# Editing a nanobody against a GlcG/HbpS family protein

The target was a GlcG/HbpS family heme-binding protein from Pseudomonadota.

Target sequence: MTYALDSSIAQKLIVCATGMAASEYARPICVAICDDNGFLVAFLREPKSPIRSIAIAQSKAYTAARMSVETAAFHERLLQERLQLGDFCDECLTSLPGGAPVHHHDGRVIGAIGVSGLTADQDQTIATGVSREWSRKIVG

Starting nanobody, numbered sequentially along the chain: EVQLVESGGGLVQAGGSLRLFCAASGFTISNYNIAWLRQAPGKRREWVALIITDGFALYADSVKDRFTISRDNAKNTVSLQMNSLKPEDTAIYFCARVLGANLDLWGQGTQVTVSS

Here is the predicted structure of the unmutated complex.
């Protein structure tokens, strides 16, 4: 299906994320790309990125796909509604910023990206930036 | 032997345009992701734009929709078209080559000054 996030798209998103992190912060990251169901499609750990980022990047991508929102926005929702992650009955969720849905040009979510290895705001900036530029570039 | 050289900087009125060039020598620029960064006096160096090898481009929010990064592989250059310039765009602009998680090669920079 032309809508589906395939491995070719996933690899490009990873290159965009690592390039942006290198350009702005000169630090290695972990990047995870999942489909719209939250199943992992591609993952890259840049050497010397924090080991904890391996799981965290994947959880951010998963959360962004399952909740169809940036994980920064999900974090704010939890605070505003006084909810905890456990209330959603899904142990794979995280409220850590750094995840963003990836959209088809028609607005449909086709997958998600998760970034870990920097500060929470920096991780989110990369995830959001890659996702938004991808959607703009694929205008039909 | 390998180097990047920026050109095209100068003085321009607010609302005007400039085009910067980043010329590579000693290596093939099309094999690398290339970034533009800038540094205003007394401020931290900030990322402006990135172009990956297949031509896909990313931009900082502060310059989105005003700046365009592009490749000219025949000339072994990358360029940055800067439109609707504002005084806050005043900075030294650098191009840099991405290698792994780092920027391993930098140009000397070109000054862009935007007057009100």
């Amino acid at each position: 299906m032309t809508y589906a996030l395939d491995s070719s798209i996933a690899q490009k998103l990873i290159v965009c994320a690592t390039g942006m992190a290198a350009s702005e912060y000169a630090r290695p990251i972990c990047v995870a790309i999942c489909d719209d169901n939250g199943f992992l499609v591609a993952f890259l750990r840049e050497p010397k990125s924090p080991i904890r980022s391996i799981a965290i990047a994947q959880s951010k991508a998963y959360t962004a796909a399952r909740m169809s929102v940036e994980t920064a926005a999900f974090h704010e929702r939890l605070l505003q509604e006084r909810l905890q992650l456990g209330d959603f009955c899904d142990e794979c969720l995280t409220s850590l910023p750094g995840g963003a849905p990836v959209h088809h040009h028609d607005g449909r979510v086709i997958g998600a990206i998760g970034v870990s290895g920097l500060t929470a705001d920096q991780d989110q900036t990369i995830a959001t930036g890659v996702s938004r530029e991808w959607s703009r570039k694929i205008v039909g | 032997e390998v180097q990047l050289v920026e050109s095209g900087g100068g003085l321009v009125q607010a609302g005007g345009s400039l085009r910067l060039f980043c010329a590579a020598s000693g290596f093939t620029i099309s094999n690398y992701n290339i970034a533009w960064l800038r540094q205003a006096p007394g401020k931290r160096r900030e990322w402006v734009a990135l172009i990956i090898t297949d031509g896909f481009a990313l931009y900082a929010d502060s310059v989105k929709d005003r700046f365009t990064i592009s490749r000219d592989n025949a000339k072994n250059t990358v360029s940055l078209q800067m439109n609707s310039l504002k005084p806050e765009d005043t900075a030294i602009y650098f191009c840099a080559r991405v290698l792994g998680a780092n920027l391993d090669l930098w140009g000397q920079g070109t000054q862009v000054t935007v007057s009100s």

All structures and outcomes here were computed, with nothing measured in a laboratory.

## A35Y + L103N

The short version for A35→Y + L103→N: predicted binding was far worse than for the starting design, the first reference. The binder's A35 in CDR1 had only grazed the target's S23, while L103 in CDR3 had packed against the target's A22 and S23. The variant could not be placed reliably. Tyrosine may have crowded the interface, or asparagine may have spoiled a nonpolar contact.

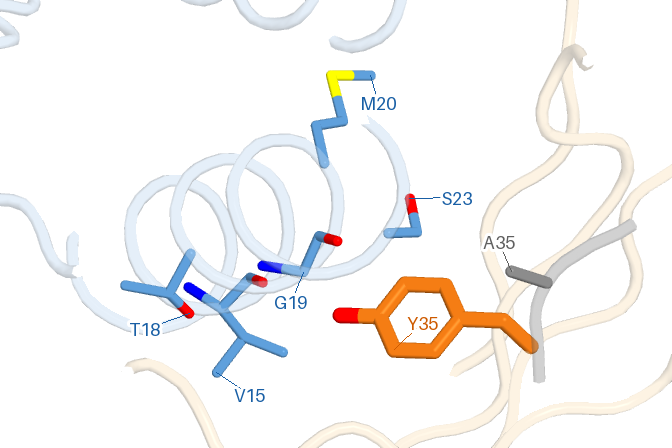
A35→Y near the target's V15, G19, M20 and S23, with the old side chain gray, the new one orange and target residues blue. The close-ups each come from a single predicted structure, whose polar contacts are dashed; the discussion ignores those that don't recur across predictions.

## I52T + A101S

The predicted change in binding for I52→T + A101→S was negligible, so the reference stayed. In CDR2, threonine kept isoleucine's contact with the target's C16 but lost V15. In CDR3, serine rested on the target's P28 as alanine had.

Elsewhere, the binder's W47 gained a hydrogen bond to the target's S23, and its L50 and D54 gained packing on M20 and K12, respectively. Three salt bridges disappeared, from the binder's D54, K64 and D65 to the target's K12, E133 and R136. Gains and losses may have cancelled.

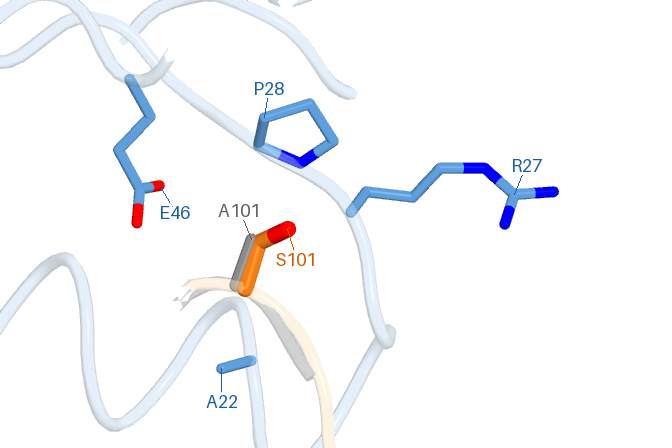
A101→S beside the target's A22, R27, P28 and E46.

## A57G + N102Q

A57→G + N102→Q yielded a binder predicted to grip the target more firmly, and it became the reference. Position 57 in CDR2 only skimmed the target's E133 and K137, before and after. In CDR3, N102 had brushed the target's A22 and A26, whereas the longer glutamine hydrogen-bonded to the backbone of A26. That bond or glycine's backbone freedom could have helped, but this variant did not separate them.

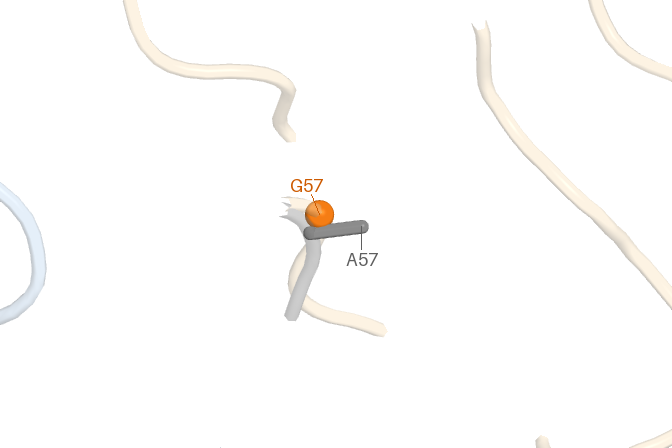
A57→G, with no target residue close enough to draw.

## F56Y

Under F56→Y, predicted affinity fell steeply, and the edit was dropped. The binder's F56 in CDR2 had nestled against the target's C16, E133, W134 and K137, but no dependable pose emerged with tyrosine. Since tyrosine adds only a hydroxyl, the site probably lacked room or a hydrogen-bond partner for it.

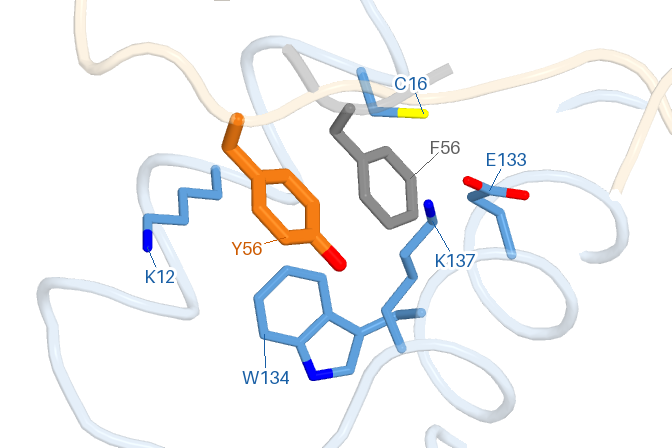
F56→Y among the target's K12, C16, E133, W134 and K137.

## L50S + D54Q

With L50→S + D54→Q in place, the binder was expected to bind far worse, and neither edit was kept. In CDR2, L50 had lain against the target's G19, and D54 had formed a salt bridge with the target's K12. The variant's position was uncertain. It gave up both a nonpolar side chain and a charge, and either loss could have mattered.

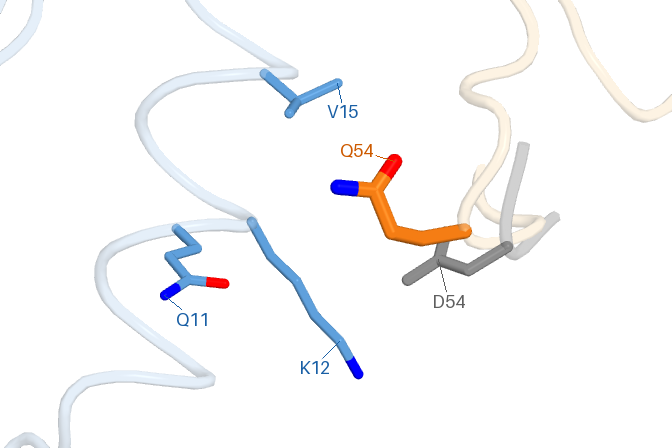
D54→Q near the target's Q11, K12 and V15, with the variant laid onto the earlier design's pose.

## L50I

In short, L50→I made predicted binding far worse and was discarded. Leucine's contact with the target's G19 gave way to an unresolved pose. Glycine leaves a bare patch on a helix, and isoleucine, though equal to leucine in size, branches closer to its own backbone. The fit there seemed to depend on shape as well as hydrophobicity.

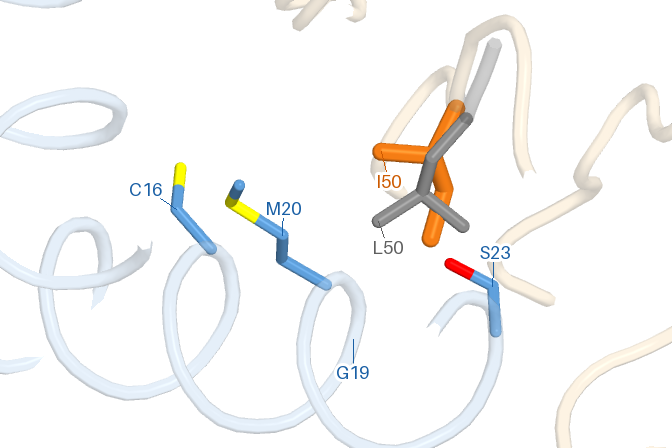
L50→I facing the target's C16, G19, M20 and S23.

## N33L

For N33→L, the computed change in binding was an increase, making this variant the reference. Asparagine in CDR1 had hardly reached the target's V15, while leucine packed against it. Giving that valine a nonpolar partner probably explained the gain.

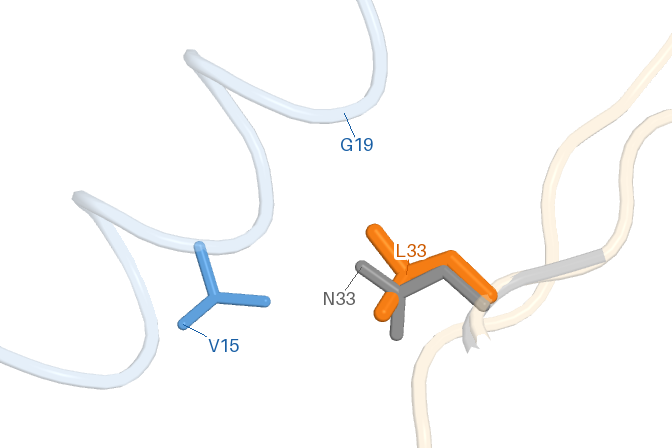
N33→L beside the target's V15 and G19.

## D54N + F56Y

D54→N + F56→Y gave a binder with a far weaker predicted grip, leaving the reference unchanged. The binder's D54 had packed and paired charges with the target's K12, and F56 had occupied its site by W134. No trustworthy pose remained. F56→Y alone had done comparable damage, so little could be learned about neutralizing D54.

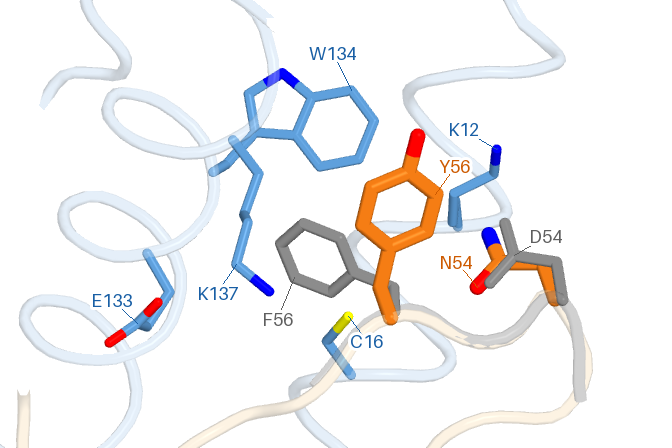
D54→N + F56→Y near the target's K12, C16, E133, W134 and K137, laid onto the earlier design's pose.

## L99Y

Under L99→Y, modelled affinity held steady, and leucine was retained. Neither side chain at this CDR3 position made lasting contact with the target, which probably explained why a larger ring made little difference.

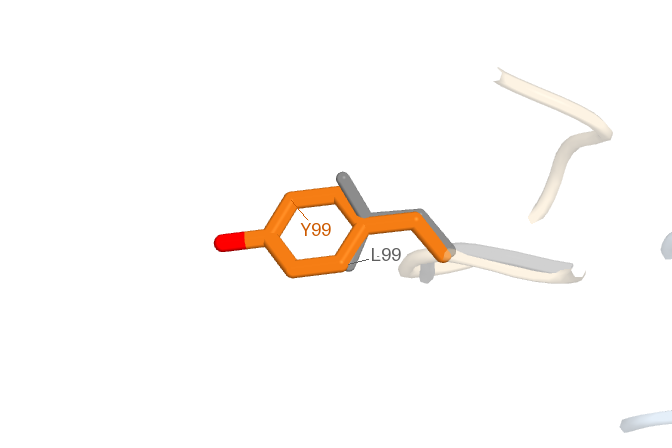
L99→Y, with no target residue within drawing range.

## I52P

With I52→P in place, the binder was predicted to bind far worse, so isoleucine stayed. It had covered the target's K12, V15 and C16, while the proline variant had no credible placement. Threonine had been tolerated here alongside A101→S, suggesting that proline's rigid backbone and missing amide hydrogen distorted CDR2.

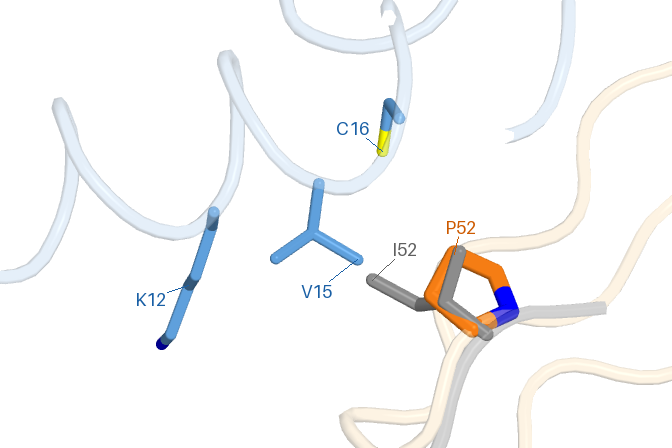
I52→P against the target's K12, V15 and C16.

## L33D + F56Y

The upshot of L33→D + F56→Y was far worse predicted binding, and both edits were set aside. The binder's L33 had touched the target's V15, and F56 its usual four partners, but the variant's pose could not be established. Aspartate is a poor chemical match for valine, although F56→Y could have accounted for the whole drop.

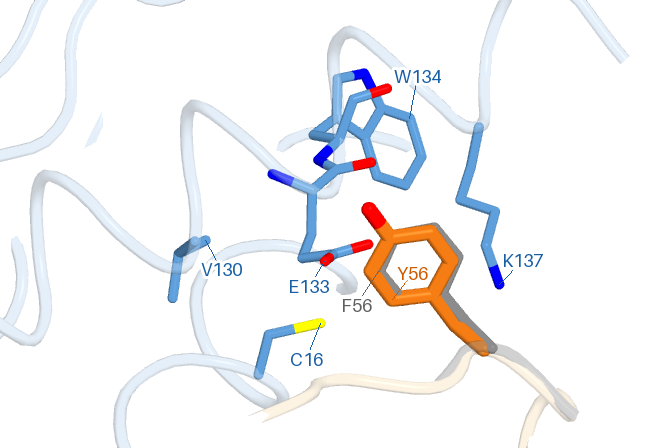
F56→Y near the target's C16, V130, E133, W134 and K137, with the variant laid onto the earlier design's pose.

## I52T + G57A

The predicted effect of I52→T + G57→A was a decrease in binding, so the reference stood. Threonine held the target's V15 and C16 but lost K12, and the binder's D54 lost both its packing and its salt bridge with that lysine. Alanine at 57 grazed only the target's E133, where glycine had also brushed K137.

Both variants containing T52 lost the K12 bridge, hinting that isoleucine supported it. The earlier one had bound about as well as its reference in the predictions, however, so the return to alanine may also have contributed.

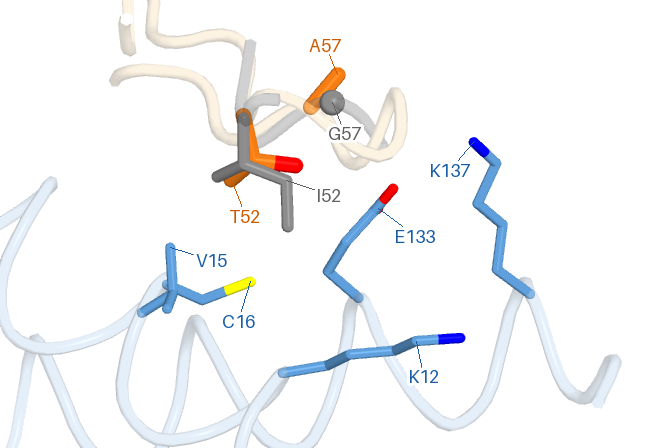
I52→T + G57→A with the target's K12, V15, C16, E133 and K137.

## F56Q

F56→Q produced a binder expected to hold the target far less firmly, and it was not kept. The ring's packing on the target's C16, E133, W134 and K137 was replaced by an uncertain pose. As with tyrosine, a polar group appeared unwelcome, and glutamine also lacked the ring's broad face.

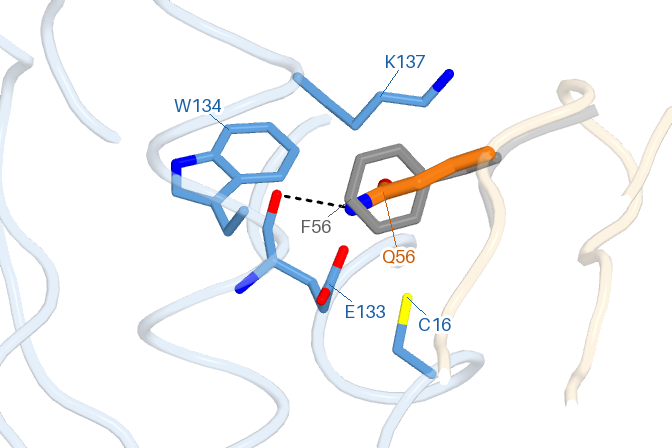
F56→Q among the target's C16, E133, W134 and K137.

## G100R

Under G100→R, predicted affinity went down, and glycine remained. This CDR3 glycine had lightly touched the target's A22 and E46. Arginine made no persistent contact, despite having a charge that could complement E46. Such slight contacts did not explain the decline.

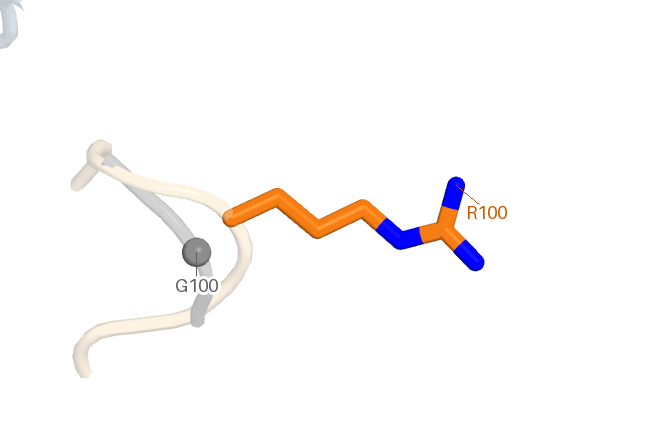
G100→R, with no target residue near enough to show.

## G100D

With G100→D in place, modelled binding was far worse, and the edit was rejected. Aspartate likewise lost glycine's faint contacts with the target's A22 and E46. Because both charges did harm, repulsion from E46 could not be the whole explanation. CDR3 may have needed glycine's small size or unusual backbone angles.

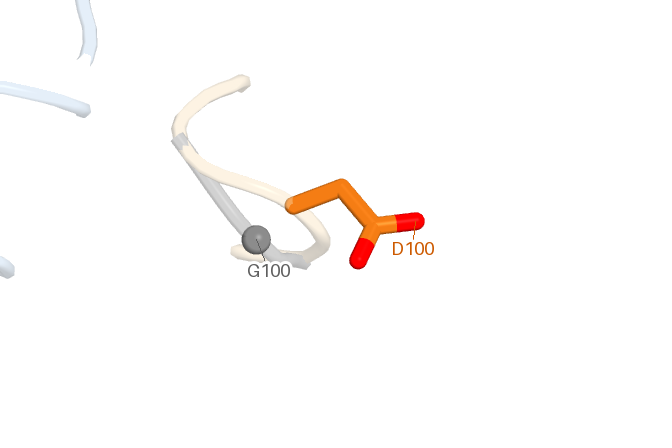
G100→D, with no target residue close enough to appear.

## F56V

Put briefly, F56→V worsened predicted binding, and phenylalanine stayed. Valine kept contact with the target's K137 but no longer reached C16, E133 or W134. The drop was milder than with tyrosine or glutamine, suggesting that underfilling this site cost less than putting a polar group in it.

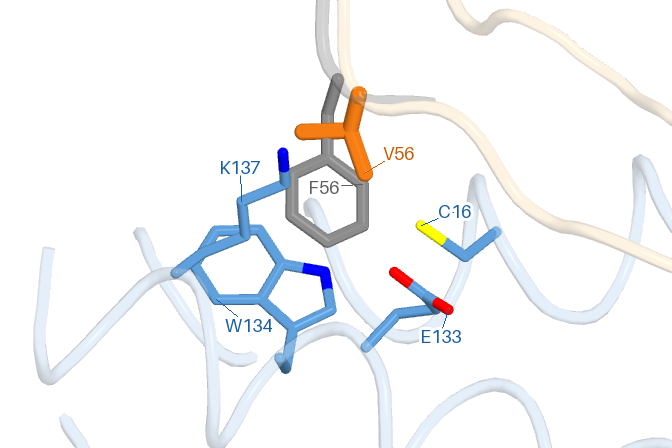
F56→V beside the target's C16, E133, W134 and K137.

## L58Y + L103F

The computed change for L58→Y + L103→F was a large decrease in binding, so neither edit was adopted. The binder's L58 in CDR2 had sat against the target's C16 and E133, and L103 against the target's S23. The variant found no reliable pose. Either aromatic ring may have been too bulky for a leucine's place.

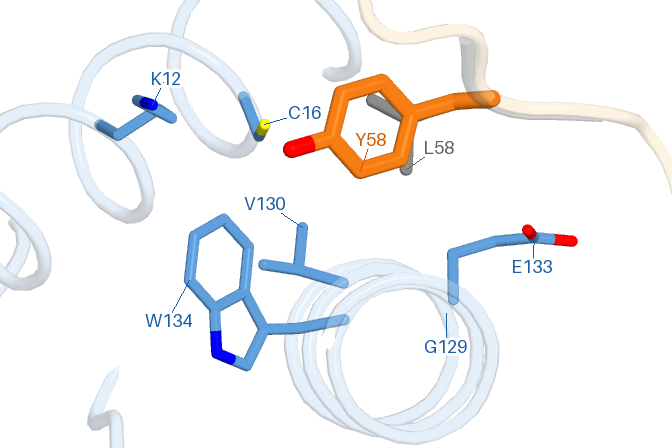
L58→Y near the target's K12, C16, V130, E133 and W134, with the variant laid onto the earlier design's pose.

## Y59N

Y59→N yielded a binder with a firmer predicted grip, and it became the reference. Tyrosine in CDR2 had made only glancing contact with the target's E133 and K137. The variant gained backbone hydrogen bonds from the binder's N59 to E133 and from its G57 to K137, while F56 stopped packing on E133. The smaller side chain may have let this stretch of CDR2 settle against the target.

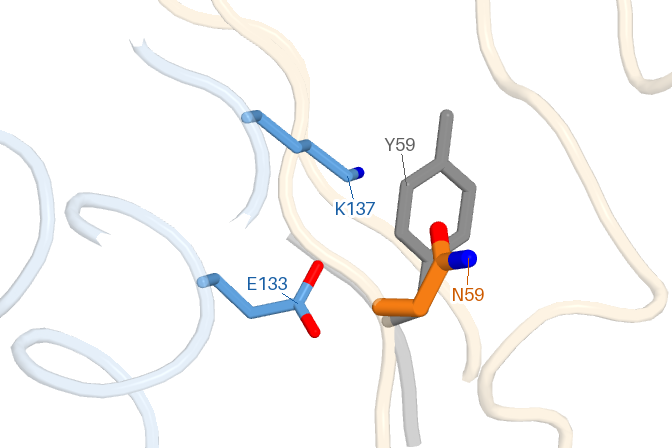
Y59→N beside the target's E133 and K137.

## What this target wants from a binder

The best design carried N33→L + A57→G + Y59→N + N102→Q. It had a confidently modelled interface and was predicted to bind far better than the starting nanobody.

Final sequence: EVQLVESGGGLVQAGGSLRLFCAASGFTISNYLIAWLRQAPGKRREWVALIITDGFGLNADSVKDRFTISRDNAKNTVSLQMNSLKPEDTAIYFCARVLGAQLDLWGQGTQVTVSS

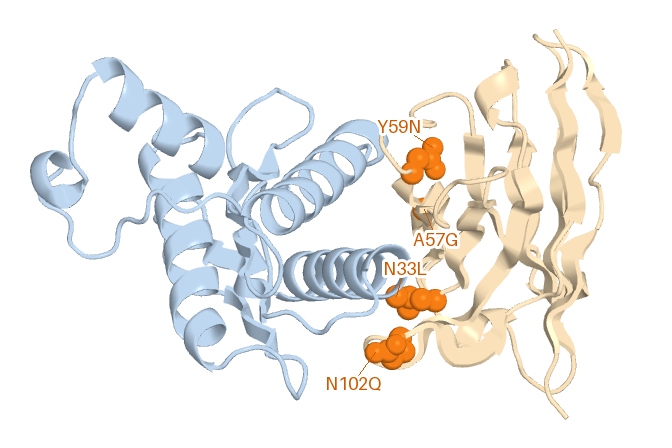
The whole final complex, with the target pale blue, the binder pale orange and side chains that differ from the start as orange spheres.

The predictions favored well-fitted nonpolar side chains along the target's helix from K12 to E24. The binder's L33 and I52 covered V15, I52 and L58 met C16, L50 lay on G19, and L103 on S23. Framework W47 packed against the target's M20, S23 and E24, with a backbone hydrogen bond to E24. At binder position 56, phenylalanine was the best residue tried, finally contacting the target's C16, W134, K137 and I138.

Polar contacts surrounded this core. The binder's G57 and N59 made backbone hydrogen bonds to the target's K137 and E133. Its acidic D54, D61 and D65 paired with the target's K12, R132 and R136, though no variant isolated these bridges. In CDR3, the small A101 rested on the target's P28, while Q102's earlier bond to A26 was not among the final contacts.

The predictions argued against polar or smaller replacements for the binder's F56, isoleucine at 50, proline at 52 and either charge at 100. Changes at 35, 58 and 103 fared badly only in pairs, so their individual costs remained unknown. The favored single edits were at positions that had only just reached the target, where they added nonpolar packing or backbone hydrogen bonds.